Interviewer: A lysine on a helix of the target, 7,8-dihydroneopterin aldolase from Lactobacillaceae, sits at the centre of this nanobody's site.

The target sequence is: MMYYISLHNMRFHSHIGVLPEEKVVGQNIQIDLKVKVDADPTDDDLKSTVSYADFYPTIAKVIDNNQVDLVETLAQTVIAAIKNIDSRIMTVNVRIRKQGTPIDGVLDDVEIEMEH

The starting nanobody is: EVQLVESGGGVVQPGGSLRLSCAASGFTDSYLFMSWVRQAPGKGPEWVSWIFIKNNGPFYADSVKGRFTISRDNSKNTLYLQMNSLRPEDTALYYCATDSPVTGRFDSSSQGTLVTVSS

Modelled complex:
């Protein structure tokens, strides 16, 4: 059986970026996660489902342990870590939003979406 | 309460190998990760590798990919780091740590074992 587990608007403080001040001060980011699962929930048994309780702590660990320059690299690492939680995870979609991006214009944020 | 004891550090020549061990006691099923962290002289801590407890799935920092291998013996609650093709910049105090199942942050860490790579 194929179904989705989604975690919306998880908020973190990250030292991601290419600029020295970004690496020191850090910034707030927001992450959406959508995970496609091939599992058969049966008999109201927790082991028959993928445990989504592991998703948030896994992302937090990636962010705390990862000091990369690019949001795309962070997204790749998150996808790999989430896939490694349970073999029944088929596809991972992640969206990472970064506020205060130095773009000449008026906008709320820049979002990178990656799926694998 | 988890207690972590590491061993296996020492002095090796560039290109050499070492295997670190970290024995855990008081370990519970609620922990998600075990990690290796290193701290070079005069520098802050650097994440090296981690492993999921549930399935021993490994992750590596880019600086050690292809040279280091993390593994775990579930029957002994022992974490390993096989370090190959060692370089002088790998010289550091190496320690192991566990993460909180709620926050993913370090919960307990060992004292550390010194690895020195020099001729």
């Amino acid at each position: 059986m194929m179904y989705y587990i989604s975690l919306h608007n998880m908020r973190f403080h990250s030292h991601i970026g290419v600029l020295p001040e970004e690496k020191v001060v850090g910034q707030n980011i927001q992450i959406d996660l959508k995970v496609k699962v091939d599992a058969d929930p049966t008999d109201d048994d927790l082991k028959s489902t993928v445990s989504y309780a592991d998703f948030y702590p896994t992302i937090a660990k990636v962010i705390d342990n990862n000091q990369v320059d690019l949001v795309e690299t962070l997204a790749q690492t998150v996808i790999a870590a989430i896939k490694n939680i349970d073999s029944r995870i088929m596809t991972v979609n992640v969206r990472i939003r970064k506020q205060g991006t130095p773009i000449d214009g008026v906008l709320d944020d820049v979002e990178i979406e990656m799926e694998h | 309460e988890v207690q972590l004891v590491e061993s296996g550090g020492g002095v090796v020549q560039p290109g050499g190998s070492l295997r670190l061990s970290c024995a855990a006691s008081g370990f519970t099923d609620s922990y998600l990760f075990m990690s290796w962290v290193r701290q070079a002289p005069g520098k802050g801590p650097e994440w090296v590798s981690w492993i999921f407890i549930k399935n021993n799935g490994p992750f590596y920092a880019d600086s050690v990919k292809g040279r280091f291998t993390i593994s775990r013996d579930n029957s002994k609650n022992t974490l390993y780091l096989q370090m190959n093709s060692l370089r002088p910049e790998d010289t550091a105090l190496y320690y192991c740590a566990t993460d909180s199942p709620v926050t993913g942050r370090f919960d307990s860490s060992s004292q550390g074992t010194l690895v020195t790579v020099s001729s």

What surrounds that lysine?

Designer: Every structure and binding change here is a computational prediction, not an observation. Target Lys61 lies against binder Phe33 and Trp50, hydrogen-bonds to Ser35 and forms a salt bridge with Asp99. Nearby, the binder covers target Asp54 and Pro57, and a second helical stretch bearing Ala80, Ala81, Asn84 and Ile85.

Interviewer: The starting design is our incumbent, the one to beat. What does the binder swap Phe33→Met do?

Designer: It scores far below the incumbent. The ring rests on target Pro57, Thr58 and Lys61, whereas the methionine variant has no reliable pose. A flexible chain probably cannot replace that broad surface.

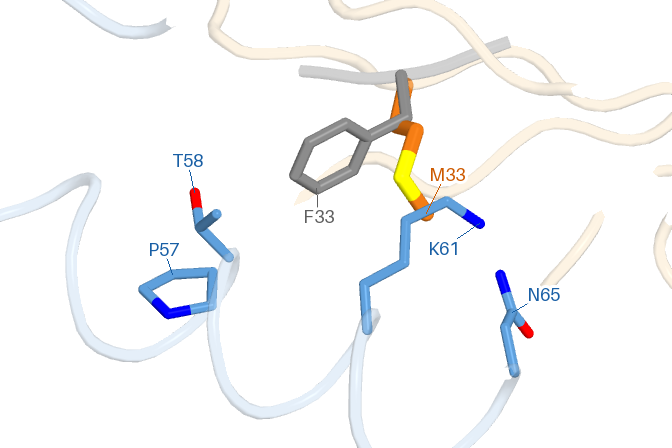
Phe33→Met, with the old side chain gray, the new one orange, and target Pro57, Thr58, Lys61 and Asn65 blue. Throughout, dashed lines are the polar contacts of just the one model drawn; the discussion ignores those that don't recur across predictions.

Interviewer: And Ser35→Trp?

Designer: The modelled interface deteriorates sharply. Serine hydrogen-bonds to target Lys61; with tryptophan, the binder cannot be placed with confidence. There may be too little room beside the lysine for a double ring.

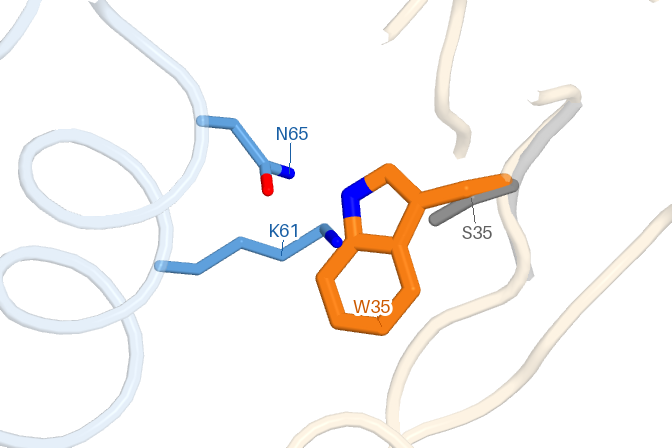
Ser35→Trp beside target Lys61 and Asn65.

Interviewer: How does Val102→Gly fare?

Designer: It is a better predicted binder and becomes the incumbent. Valine only grazes target Pro57, and glycine only grazes Tyr56 and Ala60. However, binder Pro101 now packs against target Ala60 and Lys61, and binder Lys54 against target Asp54. Glycine may let the loop settle closer. The gain comes despite losing binder Asn55's hydrogen bond to target Asn84 and binder Arg105's salt bridge to target Asp64.

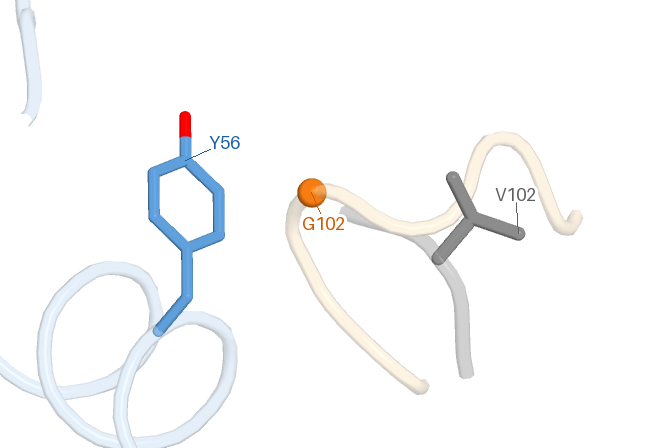
Val102→Gly near target Tyr56.

Interviewer: What about Pro58→Leu?

Designer: By the model, it is much less likely to bind. Binder Pro58 hydrogen-bonds through its backbone to target Asn84, and leucine leaves the pose uncertain. Proline's rigidity may help position that backbone.

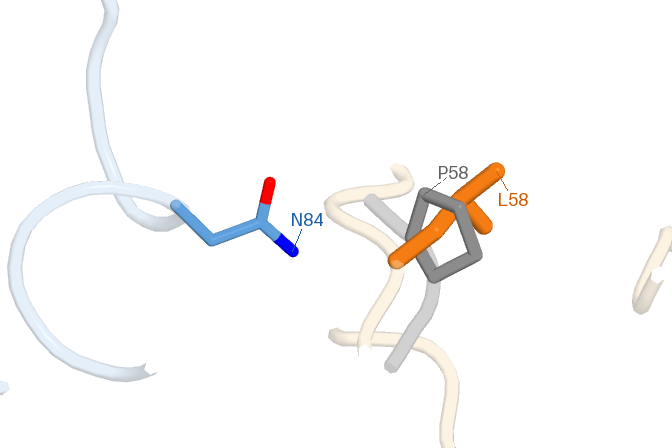
Pro58→Leu beside target Asn84.

Interviewer: What happens with Phe52→His?

Designer: It is far inferior by the score. Phenylalanine lies against target Asp54 and Ile85, while histidine yields no dependable complex. Its smaller, more polar ring probably suits the isoleucine poorly.

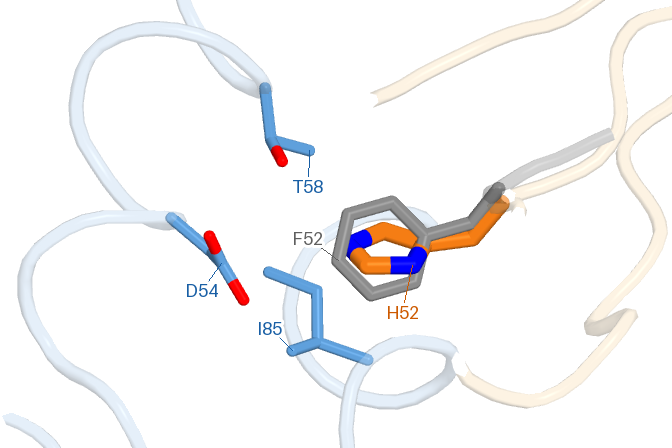
Phe52→His with target Asp54, Thr58 and Ile85.

Interviewer: And the trial of Pro101→Glu?

Designer: That gives a much poorer predicted binder. Proline sits against target Ala60 and Lys61, and no trustworthy pose emerges with glutamate. Either the added charge or a looser loop could be responsible.

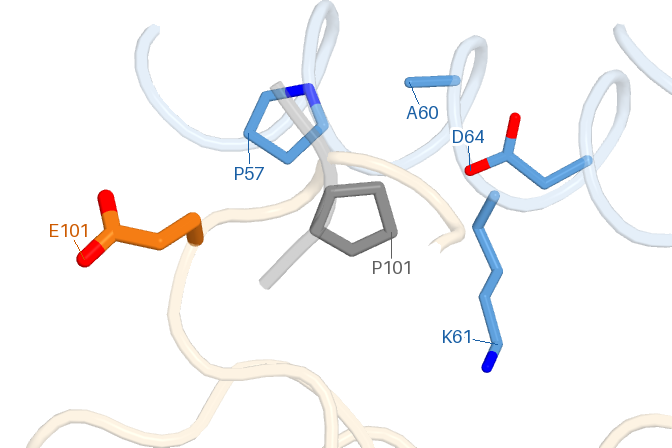
Pro101→Glu among target Pro57, Ala60, Lys61 and Asp64.

Interviewer: How does Pro58→Tyr compare with the incumbent?

Designer: It scores below it. Tyrosine keeps the backbone hydrogen bond to target Asn84 and adds packing there, but other contacts shift. Binder Phe52 trades target Ile85 for Pro57, and binder Asn55 gains a hydrogen bond to target Asp54. Meanwhile, binder Phe33 leaves target Thr58, and binder Trp47 loses its hydrogen bond to target Asn65. Proline again seems to support the wider fit.

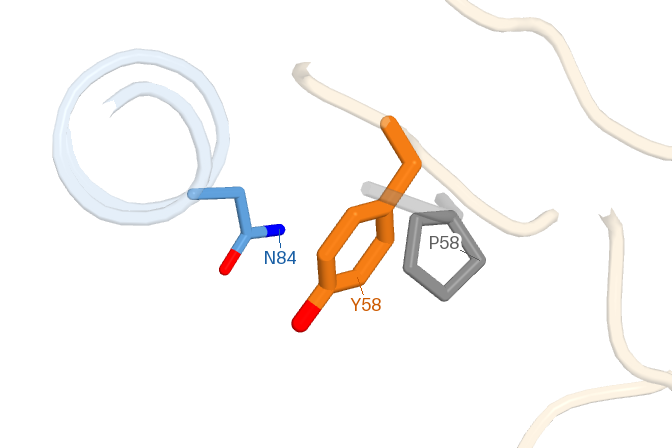
Pro58→Tyr beside target Asn84.

Interviewer: What does Pro101→Ala do?

Designer: The modelled interface deteriorates badly. Proline's packing against target Ala60 and Lys61 gives way to an uncertain pose. Alanine is small and neutral, so charge cannot explain both swaps here; the missing proline ring is the likelier cause.

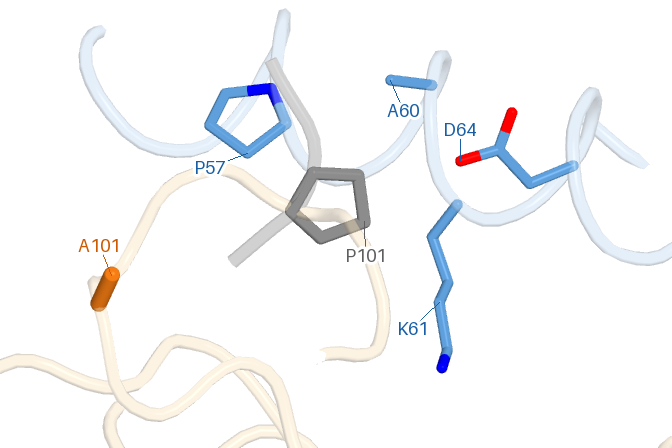
Pro101→Ala with target Pro57, Ala60, Lys61 and Asp64.

Interviewer: And Asn55→Phe?

Designer: It scores far below the incumbent, where the asparagine hydrogen-bonds to the backbone of target Ile85. The variant has no convincing placement. Phenylalanine's side chain cannot make that bond, and its bulk may also interfere.

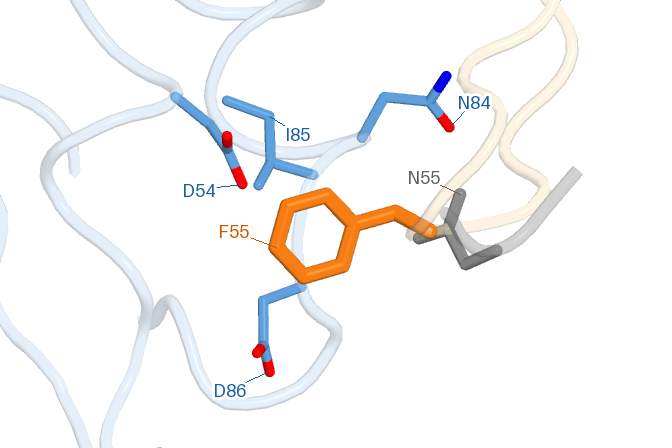
Asn55→Phe near target Asp54, Asn84, Ile85 and Asp86.

Interviewer: What about Phe52→Tyr?

Designer: The modelled interface improves, and the swap is carried forward. The ring still rests against target Asp54 and Ile85, and tyrosine adds a hydrogen bond to that aspartate. Binder Leu32 also gains packing on it, while binder Lys54 loses its own. Unlike histidine, tyrosine seems to supply a polar group without sacrificing the six-carbon ring.

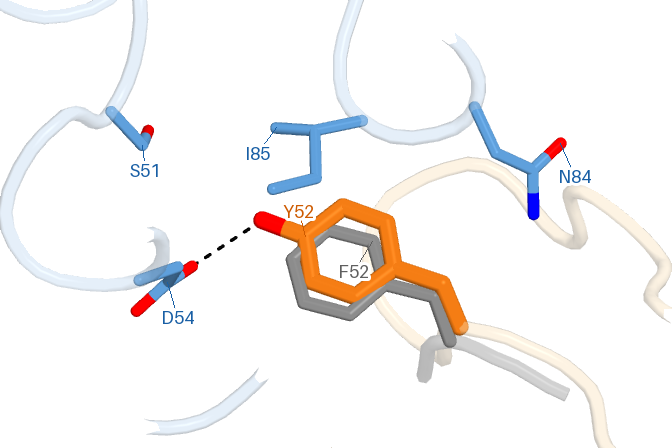
Phe52→Tyr with target Ser51, Asp54, Asn84 and Ile85.

Interviewer: How does Pro101→Leu fare?

Designer: It is much less likely to bind, by the model. In this incumbent, the proline merely brushes target Pro57, so contacts hardly explain why leucine leaves no reliable pose. Together with glutamate and alanine, it suggests that proline shapes the loop.

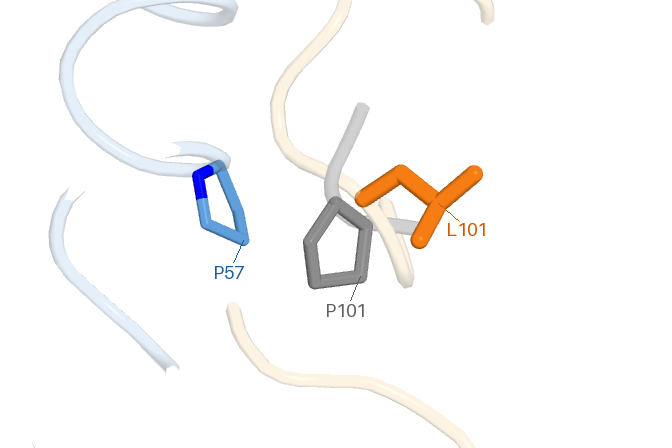
Pro101→Leu near target Pro57.

Interviewer: What happens with Phe33→Leu?

Designer: The result is far inferior by the score. Phenylalanine here meets target Thr58 and Lys61, while the leucine variant cannot be confidently placed. As with methionine, being hydrophobic appears insufficient without a flat aromatic face.

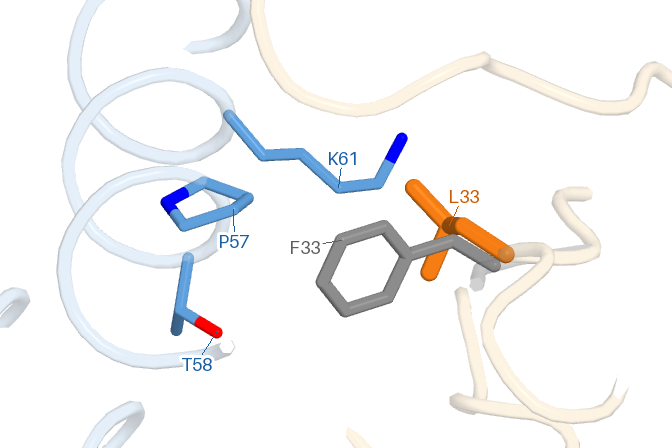
Phe33→Leu beside target Pro57, Thr58 and Lys61.

Interviewer: And Phe59→Met?

Designer: It scores above the incumbent and replaces it. Phenylalanine contacts target Thr77, Ala80 and Ala81; methionine keeps just the alanines. Elsewhere, binder Trp47 gains packing and a backbone hydrogen bond with target Gln67, and binder Thr103 reaches target Pro57. A slimmer, flexible chain over the small alanines may let the whole binder seat better.

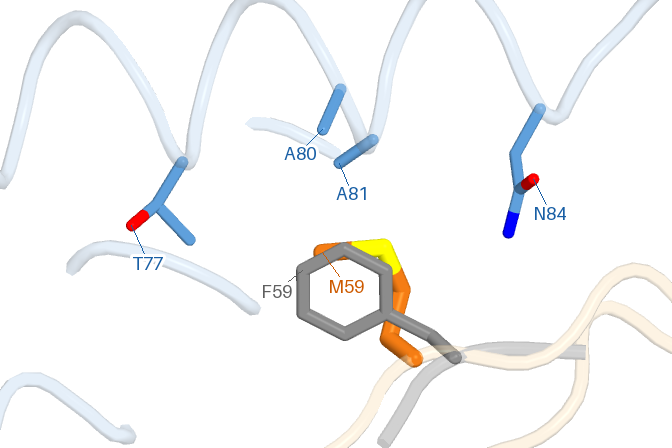
Phe59→Met with target Thr77, Ala80, Ala81 and Asn84.

Interviewer: What does Ser35→Thr do?

Designer: It scores about level with the incumbent, which stays. Both side chains hydrogen-bond to target Lys61, so a small hydroxyl-bearing residue seems sufficient. Binder Phe33 loses its packing on target Pro57, as does binder Pro101 on target Ala60 and Lys61, at no evident cost.

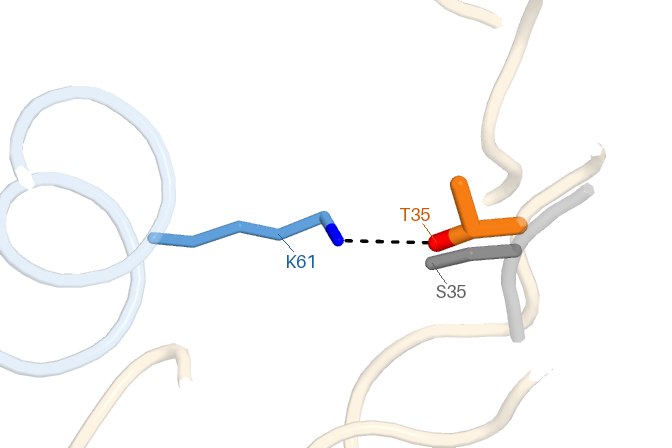
Ser35→Thr beside target Lys61.

Interviewer: What about Leu32→Thr?

Designer: It makes a far poorer predicted binder. Leucine lies against target Asp54 and Pro57, whereas threonine scarcely reaches the aspartate. Binder Phe33 also loses target Pro57, and binder Trp47 its contacts with target Gln67. Leucine's longer, nonpolar chain probably steadies this edge.

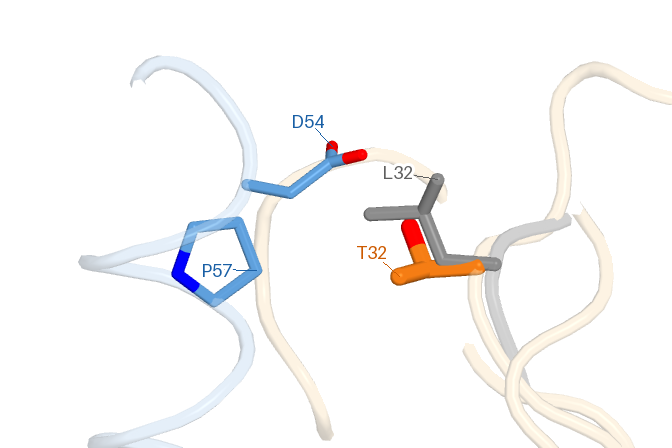
Leu32→Thr near target Asp54 and Pro57.

Interviewer: How does the Trp50→Val trial go?

Designer: The modelled interface deteriorates severely. Tryptophan spans target Lys61 and Ala81, linking the two helical stretches. Valine gives no dependable pose, presumably because it is too small to fill that space.

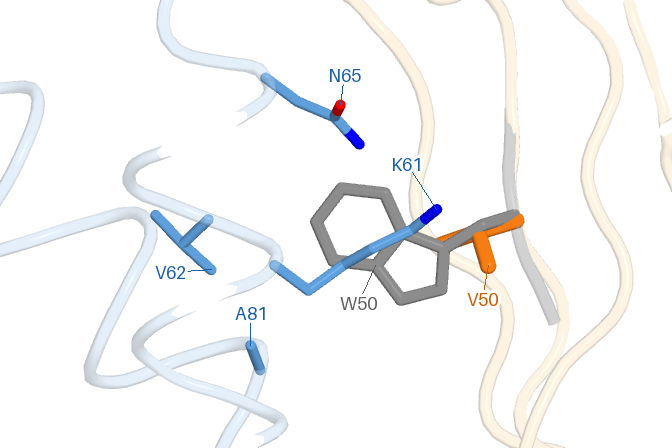
Trp50→Val among target Lys61, Val62, Asn65 and Ala81.

Interviewer: And Trp50→Glu?

Designer: It scores far below the incumbent. Tryptophan's contacts with target Lys61 and Ala81 again give way to an uncertain pose. Glutamate could in principle pair with the lysine, but charge apparently cannot replace the large ring.

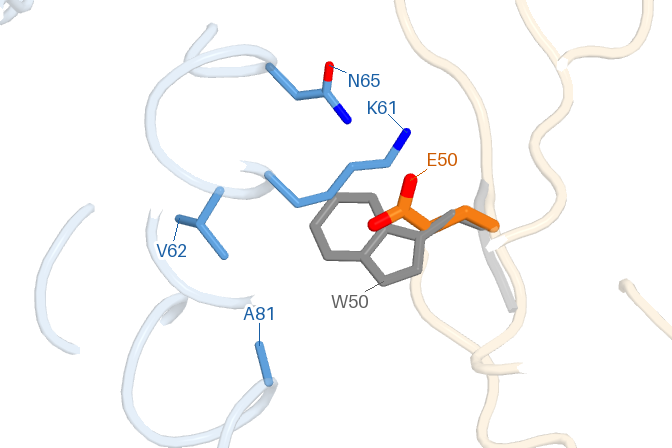
Trp50→Glu with target Lys61, Val62, Asn65 and Ala81.

Interviewer: Which design is best overall?

Designer: The one carrying Phe52→Tyr/Phe59→Met/Val102→Gly. It is a far better predicted binder than the start, with a confidently modelled interface.

Its sequence is: EVQLVESGGGVVQPGGSLRLSCAASGFTDSYLFMSWVRQAPGKGPEWVSWIYIKNNGPMYADSVKGRFTISRDNSKNTLYLQMNSLRPEDTALYYCATDSPGTGRFDSSSQGTLVTVSS

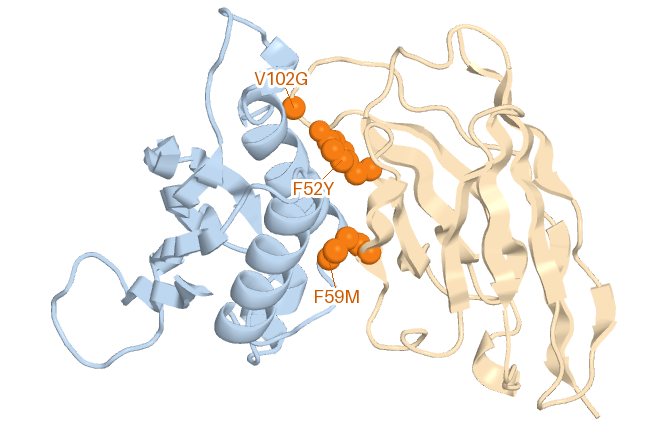
The final complex, with the target pale blue, the binder pale orange and Phe52→Tyr/Phe59→Met/Val102→Gly marked by orange spheres.

Interviewer: So what does this target want from a binder?

Designer: The predictions favor enclosing target Lys61 with the binder's aromatic Phe33 and Trp50, plus serine or threonine at position 35. Binder Asp99 supplies a salt bridge there, and binder Trp47 meets target Asn65 and Gln67, though no trial tests either.

Around that core, they favor binder Leu32 against target Asp54 and Pro57, binder Tyr52 between target Asp54 and Ile85, and binder Met59 over target Ala80 and Ala81. Binder Asn55 provides hydrogen bonds to the target backbone at Asn84 and Ile85. Binder Pro58, Pro101 and Gly102 probably help through backbone shape.

The predictions argue against trading the rings at binder positions 33 and 50 for nonaromatic chains, putting bulky rings at 35 or 55, using smaller polar residues at 32 or 52, and replacing either proline.